Client: My target is an Activator of Hsp90 ATPase homologue 1/2-like C-terminal domain-containing protein from Dictyobacteraceae, possibly just one domain of it.

Target sequence: MSKTATDHVYEIIVNANPEAVWKSLTDGQETQKYFYNGRVESDWKVGSDYHFYAPDNSVVSQGKVVEIEPHSHLKQTWVPLWIGNETSTVIWNLQPLNGTTLVKLTHTDINDAAFEQAQMHVGWIYVLSNLKSVLETGESLPPIFE

Starting minibinder, 73 residues: KKMTYLERAAELMKKMRRILRRLRKLRGSKDPEKKKERKKLKKRLRSLLRRFSKEFGFLFFPGWKEFKEFLNE

What is the site like?

Consultant: It is mostly loops, with some helix and strand. The target presents aromatics such as Y36, W82 and Y126, a loop from A54 to S58, and a tail from P143 to E146. All structures and binding changes here are computational predictions, not observations.

Client: Round one mutates the binder with L6->Q + F60->Y. L6 rests against target V60, L81 and W82, while F60 touches F145 and hydrogen-bonds to W82 through its backbone. What is the impact?

Consultant: Strongly negative, most likely, with no reliable binding pose. Both mutations add polarity at hydrophobic contacts, so either could be responsible.

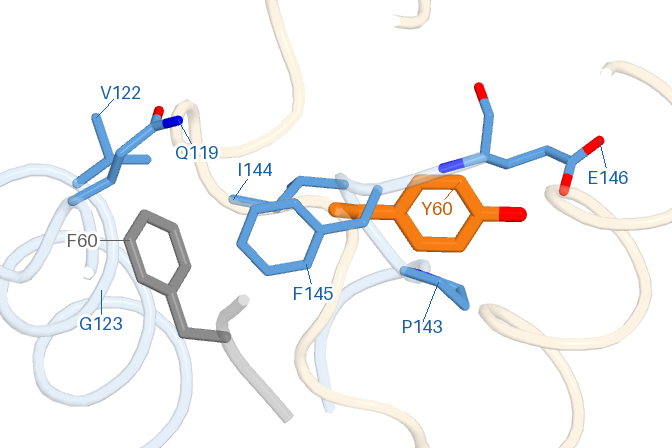
F60->Y overlaid on the parent pose near target V122, I144 and F145, with the old side chain gray, the new one orange and target residues blue. Dashes in these pictures mark polar contacts in a single prediction; the discussion ignores those that don't recur across predictions.

Client: Next is S53->D + F56->Y. S53 touches target F145 and bonds to its backbone; F56 has no steady partner. Does this enhance binding?

Consultant: Yes, by prediction, so it becomes the parent sequence, the best design so far. D53 meets target P143 and bonds to the backbones of both I144 and F145, plausibly because a carboxylate can accept hydrogen bonds from neighboring amides. Y56 grazes target Y36 and N37, and binder R8 gains a salt bridge to target D56. The mutations share the credit.

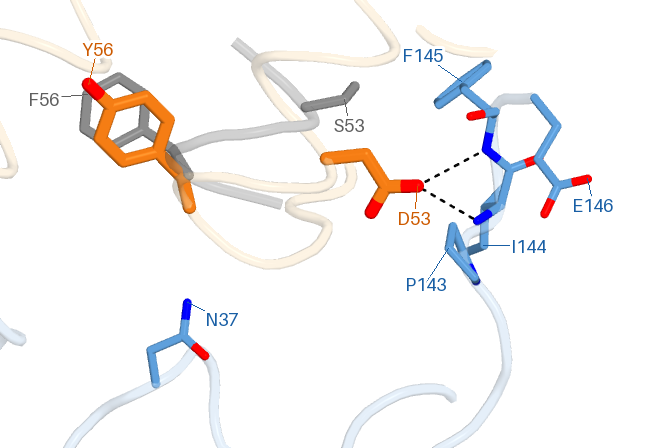
S53->D + F56->Y with target N37 and P143 to E146.

Client: In L49->A + G63->Q, the leucine leans on target F145 and the glycine has no stable contact. Is recognition compromised?

Consultant: No, predicted recognition is about the same, and the parent sequence stays. A49 still reaches target F145, so leucine's bulk seems unnecessary. Q63 only brushes target Q119.

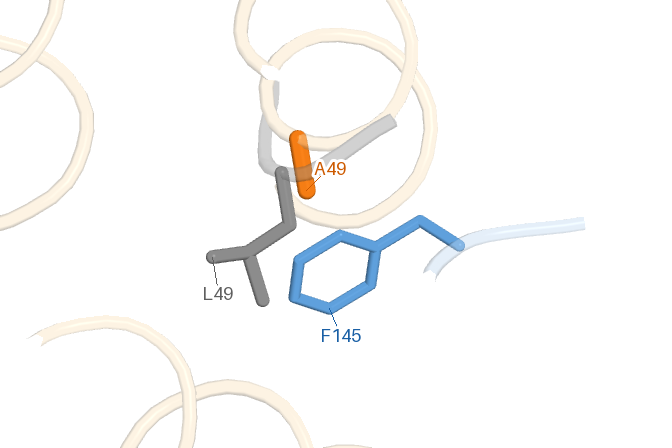
L49->A beside target F145.

Client: R8->K + K68->V changes the arginine paired with target D56 and a lysine lying against target F145. What happens to affinity?

Consultant: Computed affinity holds steady, so neither is kept. V68 maintains the contact, while K8 loses the salt bridge, which suggests that pairing contributes little.

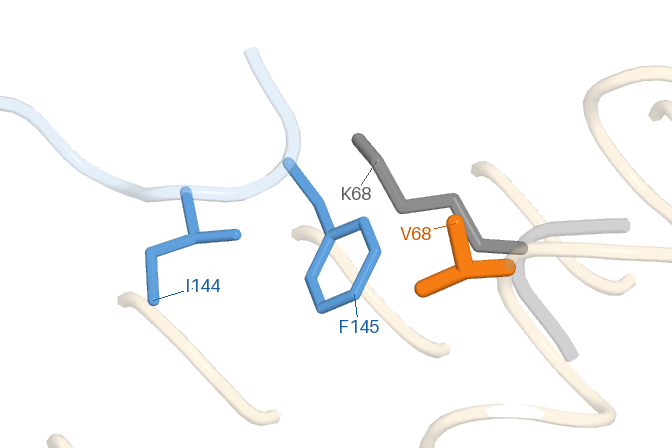
K68->V with target I144 and F145.

Client: Now Y5->N + L6->F. Y5 lies on target A54 and P55 and hydrogen-bonds to N37 and D56; L6 meets target V60, L81 and W82. Is this variant preferable?

Consultant: No, the parent sequence is predicted to bind far better, and the variant has no dependable pose. Asparagine gives up the ring's packing surface, and phenylalanine may crowd the leucine's patch.

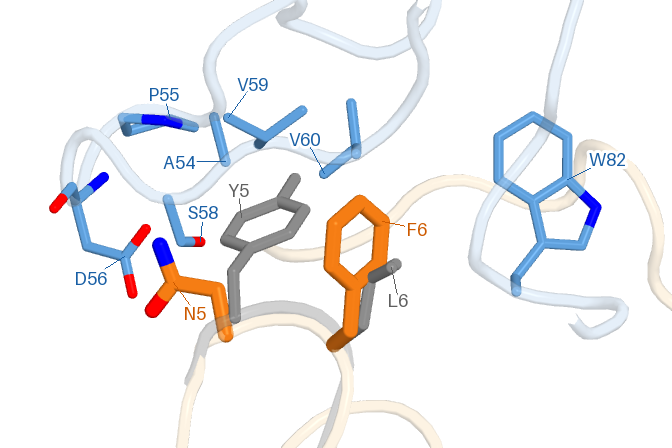
Y5->N + L6->F overlaid on the parent pose near target P55, V60 and W82.

Client: Take L49->A + L59->Q + F60->Y + K68->L. L49 and K68 touch target F145, L59 touches target Y36, and F60 now sits on target V122, Y126 and I144. Beneficial, detrimental or neutral?

Consultant: Beneficial in the model, and all four carry forward. Q59 bonds to the backbones of target Y34 and Y36 and packs against Y126. Y60 occupies a different spot, against target Y36 and W82, also bonding to the Y36 backbone. A49 keeps target F145, and L68 covers I144 as well. Satisfying backbone groups beside aromatic packing probably helps. Tyrosine is evidently acceptable at 60 here, which casts suspicion on L6->Q in round one.

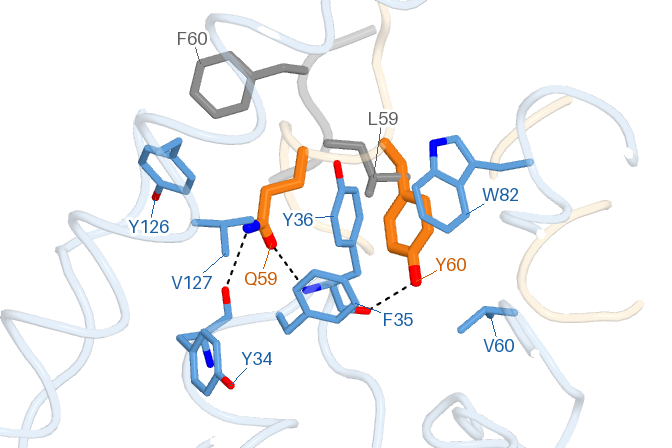
F60->Y + L59->Q, the old binder overlaid on the new pose, with target Y34, Y36, W82 and Y126.

Client: A49->D + R50->Y + F67->V + L68->N alters four residues touching target F145; R50 also reaches E146, and L68 reaches I144. How would you describe the impact?

Consultant: Very negative, most likely, with no trustworthy pose, so we discard it. Polar groups may suit the phenyl ring poorly, and aspartate could repel target E146.

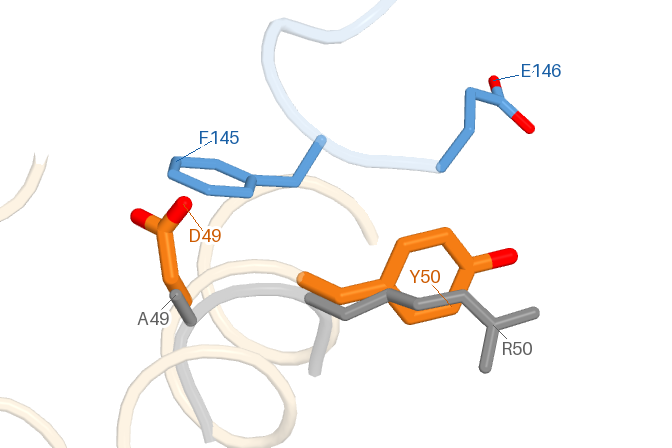
R50->Y + A49->D overlaid on the parent pose beside target F145 and E146.

Client: Y5->K + A49->Y replaces the ring on target A54 and P55 and the alanine against target F145. Does binding improve?

Consultant: No, predicted binding falls sharply, without a credible pose, and the parent sequence stands. Lysine lacks a flat face for the proline, and tyrosine may be oversized at 49.

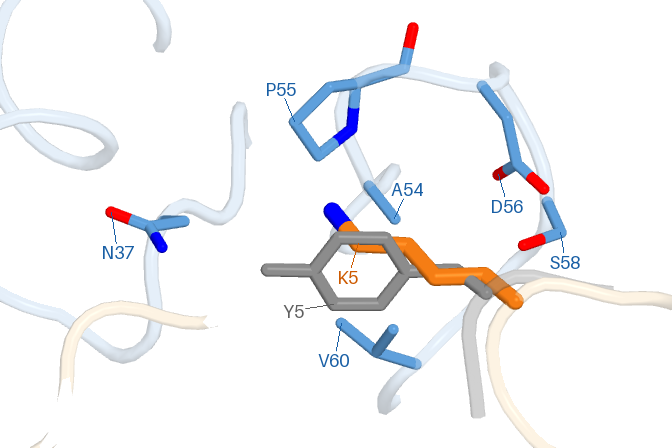
Y5->K overlaid on the parent pose near target A54, P55 and D56.

Client: Consider R50->L + Y60->M + K65->Y + L68->I. R50 and L68 contact the target's tail, Y60 holds target Y36 and W82, and K65 skims target V122. Does recognition suffer?

Consultant: Yes, severely in the prediction, so none is retained. L50 and I68 preserve their contacts, and Y65 has no steady one. M60 makes only a backbone bond to target W82, and binder Y56 loses a bond to target N37. Losing the tyrosine's packing and its bond to target Y36 is the likeliest cause.

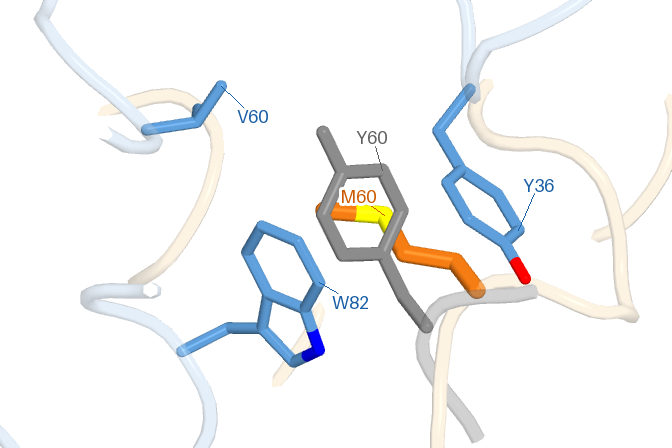
Y60->M with target Y36, V60 and W82.

Client: Then R50->H + Q59->M + Y60->S. R50 touches target F145 and E146, while Q59 and Y60 bond to the target backbone around Y36. What does that do to affinity?

Consultant: The model says it lowers it, so the parent sequence remains. H50 retains only target E146, M59 only Y126, and S60 hardly reaches Y36. Those backbone bonds vanish, again suggesting they matter.

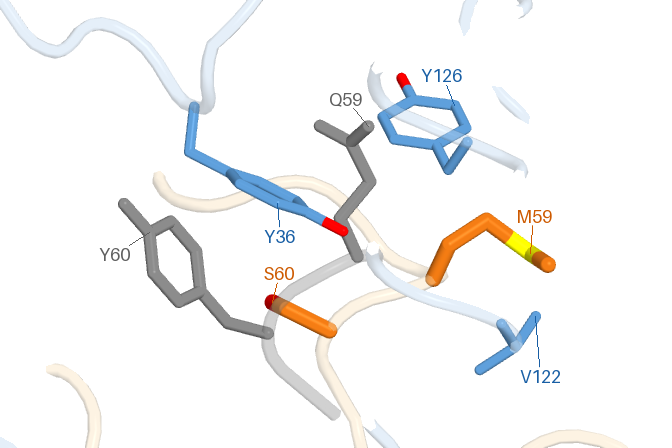
Q59->M + Y60->S, the old binder overlaid on the new pose, with target Y36, V122 and Y126.

Client: With F58->Q + K65->I, F58 starts against target F145 and K65 just grazes target V122. Would you prefer this variant?

Consultant: No, the parent sequence is expected to bind much better. I65 packs against target V122, but Q58 leaves F145 and binder Y60 loses its bond to target Y36. The ring at 58 may help position the binder's whole loop.

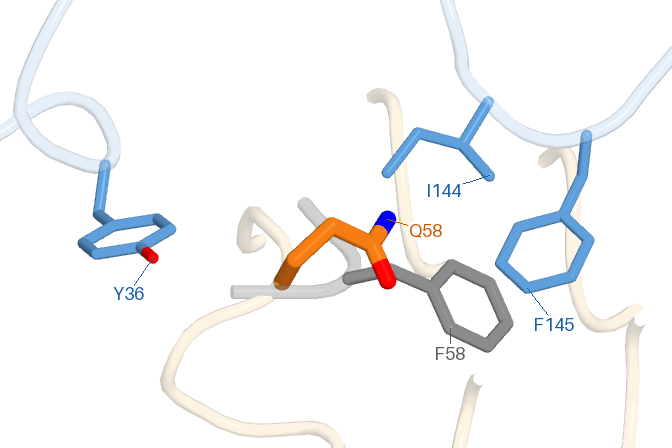
F58->Q with target Y36, I144 and F145.

Client: In E11->K + F61->M + G63->Q, the first two lack steady contacts and G63 brushes target Q119. Which label fits?

Consultant: Beneficial, as predicted, giving a new parent sequence. M61 and binder W64 now meet target F145, and binder F58 gains target Y126. K11 still has no partner, and Q63 remains marginal. Flexible methionine may fit beside the ring more easily, though no variant tests it alone.

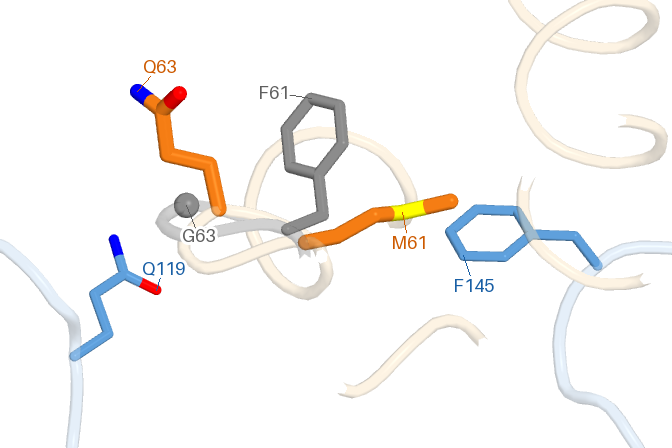
F61->M + G63->Q with target Q119 and F145.

Client: F58->R + M61->W changes two residues on target F145, with F58 also touching Y126 and I144. What impact do you expect?

Consultant: Heavily negative, most likely; no convincing pose emerges, and we drop it. Arginine brings charge into a hydrophobic cluster, and tryptophan may overfill it.

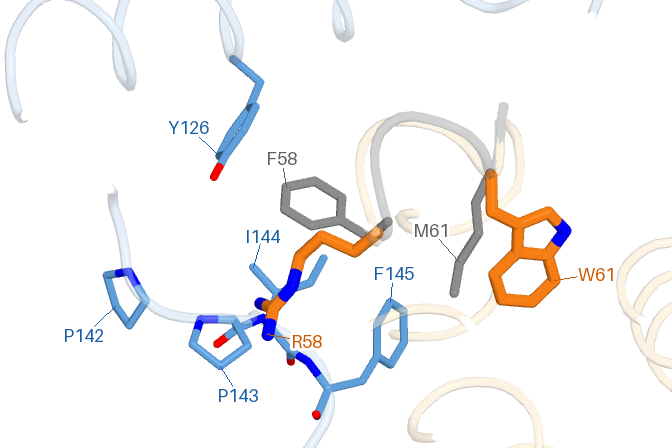
F58->R + M61->W overlaid on the parent pose near target Y126, I144 and F145.

Client: Next comes M13->G + W64->P + K65->Q. Only W64 has steady contacts, with target V122, I144 and F145. Is binding enhanced?

Consultant: No, modelled binding is essentially unaltered, so the parent sequence stays. P64 meets target Q119 and V122, Q65 bonds to Q119 through its backbone, and binder F58 gains V122. G13 makes no contact. These gains may offset the lost tryptophan.

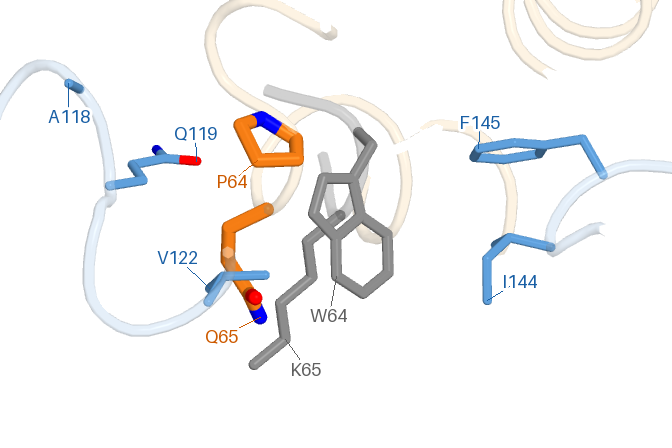
W64->P + K65->Q with target Q119, V122 and F145.

Client: And M13->G + W64->P + F70->I? Again only W64 engages the target, at V122, I144 and F145. Is recognition compromised?

Consultant: No, predicted recognition improves, and all three are adopted. P64 sits on target Q119, while the retained K65 packs against it and bonds to it through its backbone. Proline may suit the start of the binder's third helix. The difference from the previous round lies in keeping K65 or adding I70; I70 has no steady target contact, so the contacts cannot settle which.

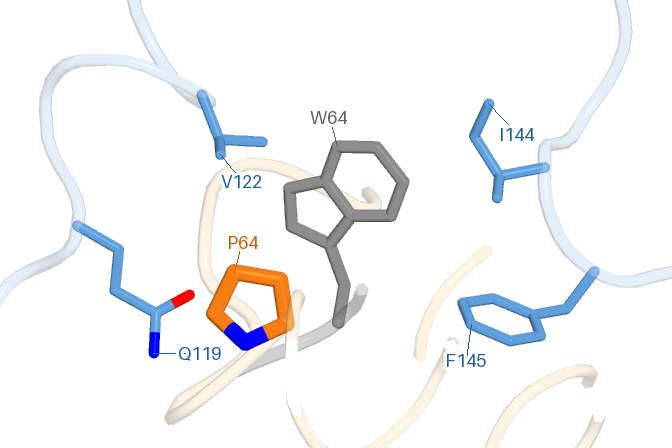
W64->P with target Q119, V122, I144 and F145.

Client: Now Y5->M + D53->W + Y60->T + K65->A. These residues hold the target's P55 loop, tail backbone, Y36 and Q119, respectively. What becomes of affinity?

Consultant: It drops steeply in the prediction, with no reliable pose, so all are rejected. Two rings and several hydrogen-bonding groups go together, and the blame cannot be divided.

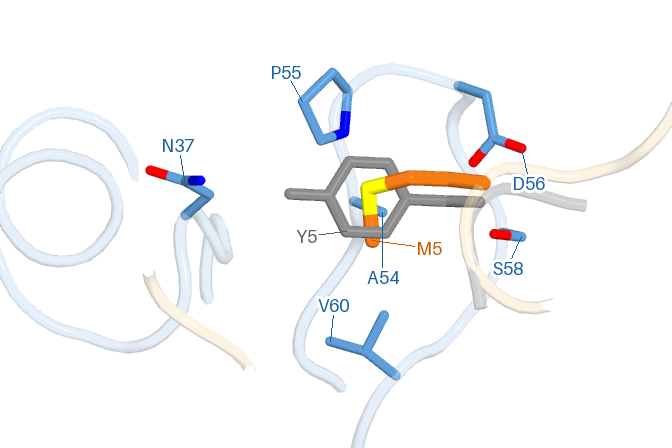
Y5->M overlaid on the parent pose near target N37, A54 and P55.

Client: Y5->H + R8->Y + A49->H + Y60->D changes residues contacting target P55, D56, F145 and Y36, respectively. Is it preferable?

Consultant: No, the parent sequence is computed to bind far better, and the variant finds no dependable pose. Histidine may be a poor substitute at 5, and aspartate cannot reproduce the aromatic packing at 60.

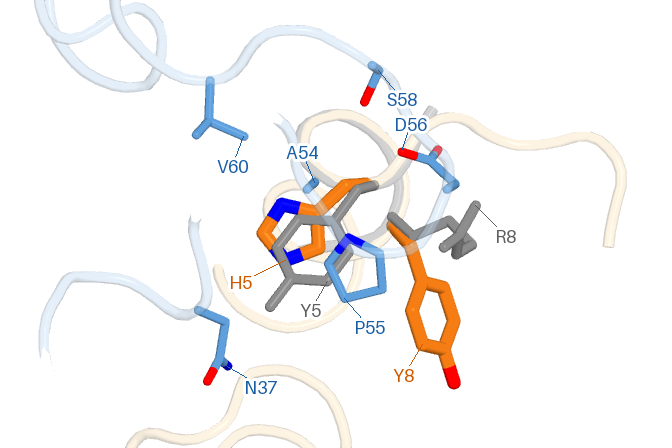
Y5->H + R8->Y overlaid on the parent pose near target N37, P55 and D56.

Client: Which design is best overall?

Consultant: The one from round fifteen, predicted to bind far better than the start, with a confidently modelled interface.

Its sequence is: KKMTYLERAAKLGKKMRRILRRLRKLRGSKDPEKKKERKKLKKRLRSLARRFDKEYGFQYMPQPKEFLEILNE

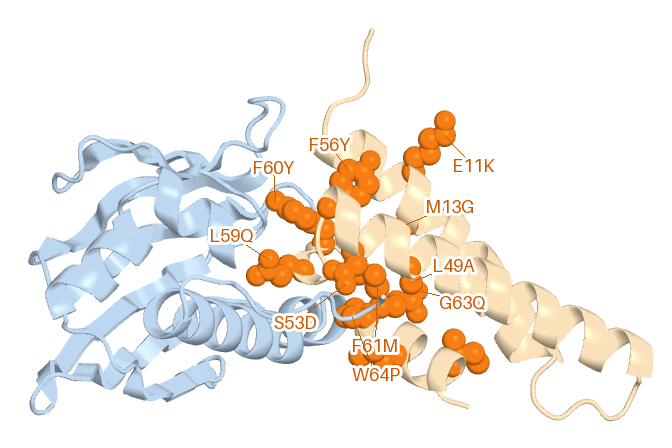
The final complex, target pale blue and binder pale orange, with side chains that differ from the start as orange spheres.

Client: So what does this target want from a binder?

Consultant: The predictions favor hydrophobic cover for target F145, from binder F58, M61, L68 and L71, with a small alanine sufficing at 49. They favor polar groups that reach target backbone: D53 for I144 and F145, Q59 for Y34 and Y36, and Y60 for Y36, its ring also packing on W82. Binder Y5 and L6 suit the target's P55 loop and V60 patch, while P64 and K65 meet target Q119. The R8 salt bridge looks optional.

They argue against replacing Y5 or L6, putting polar or charged side chains at 58, removing the ring at 60, or placing large rings or acid at 49. Every round combines mutations, so each single-position preference is an inference.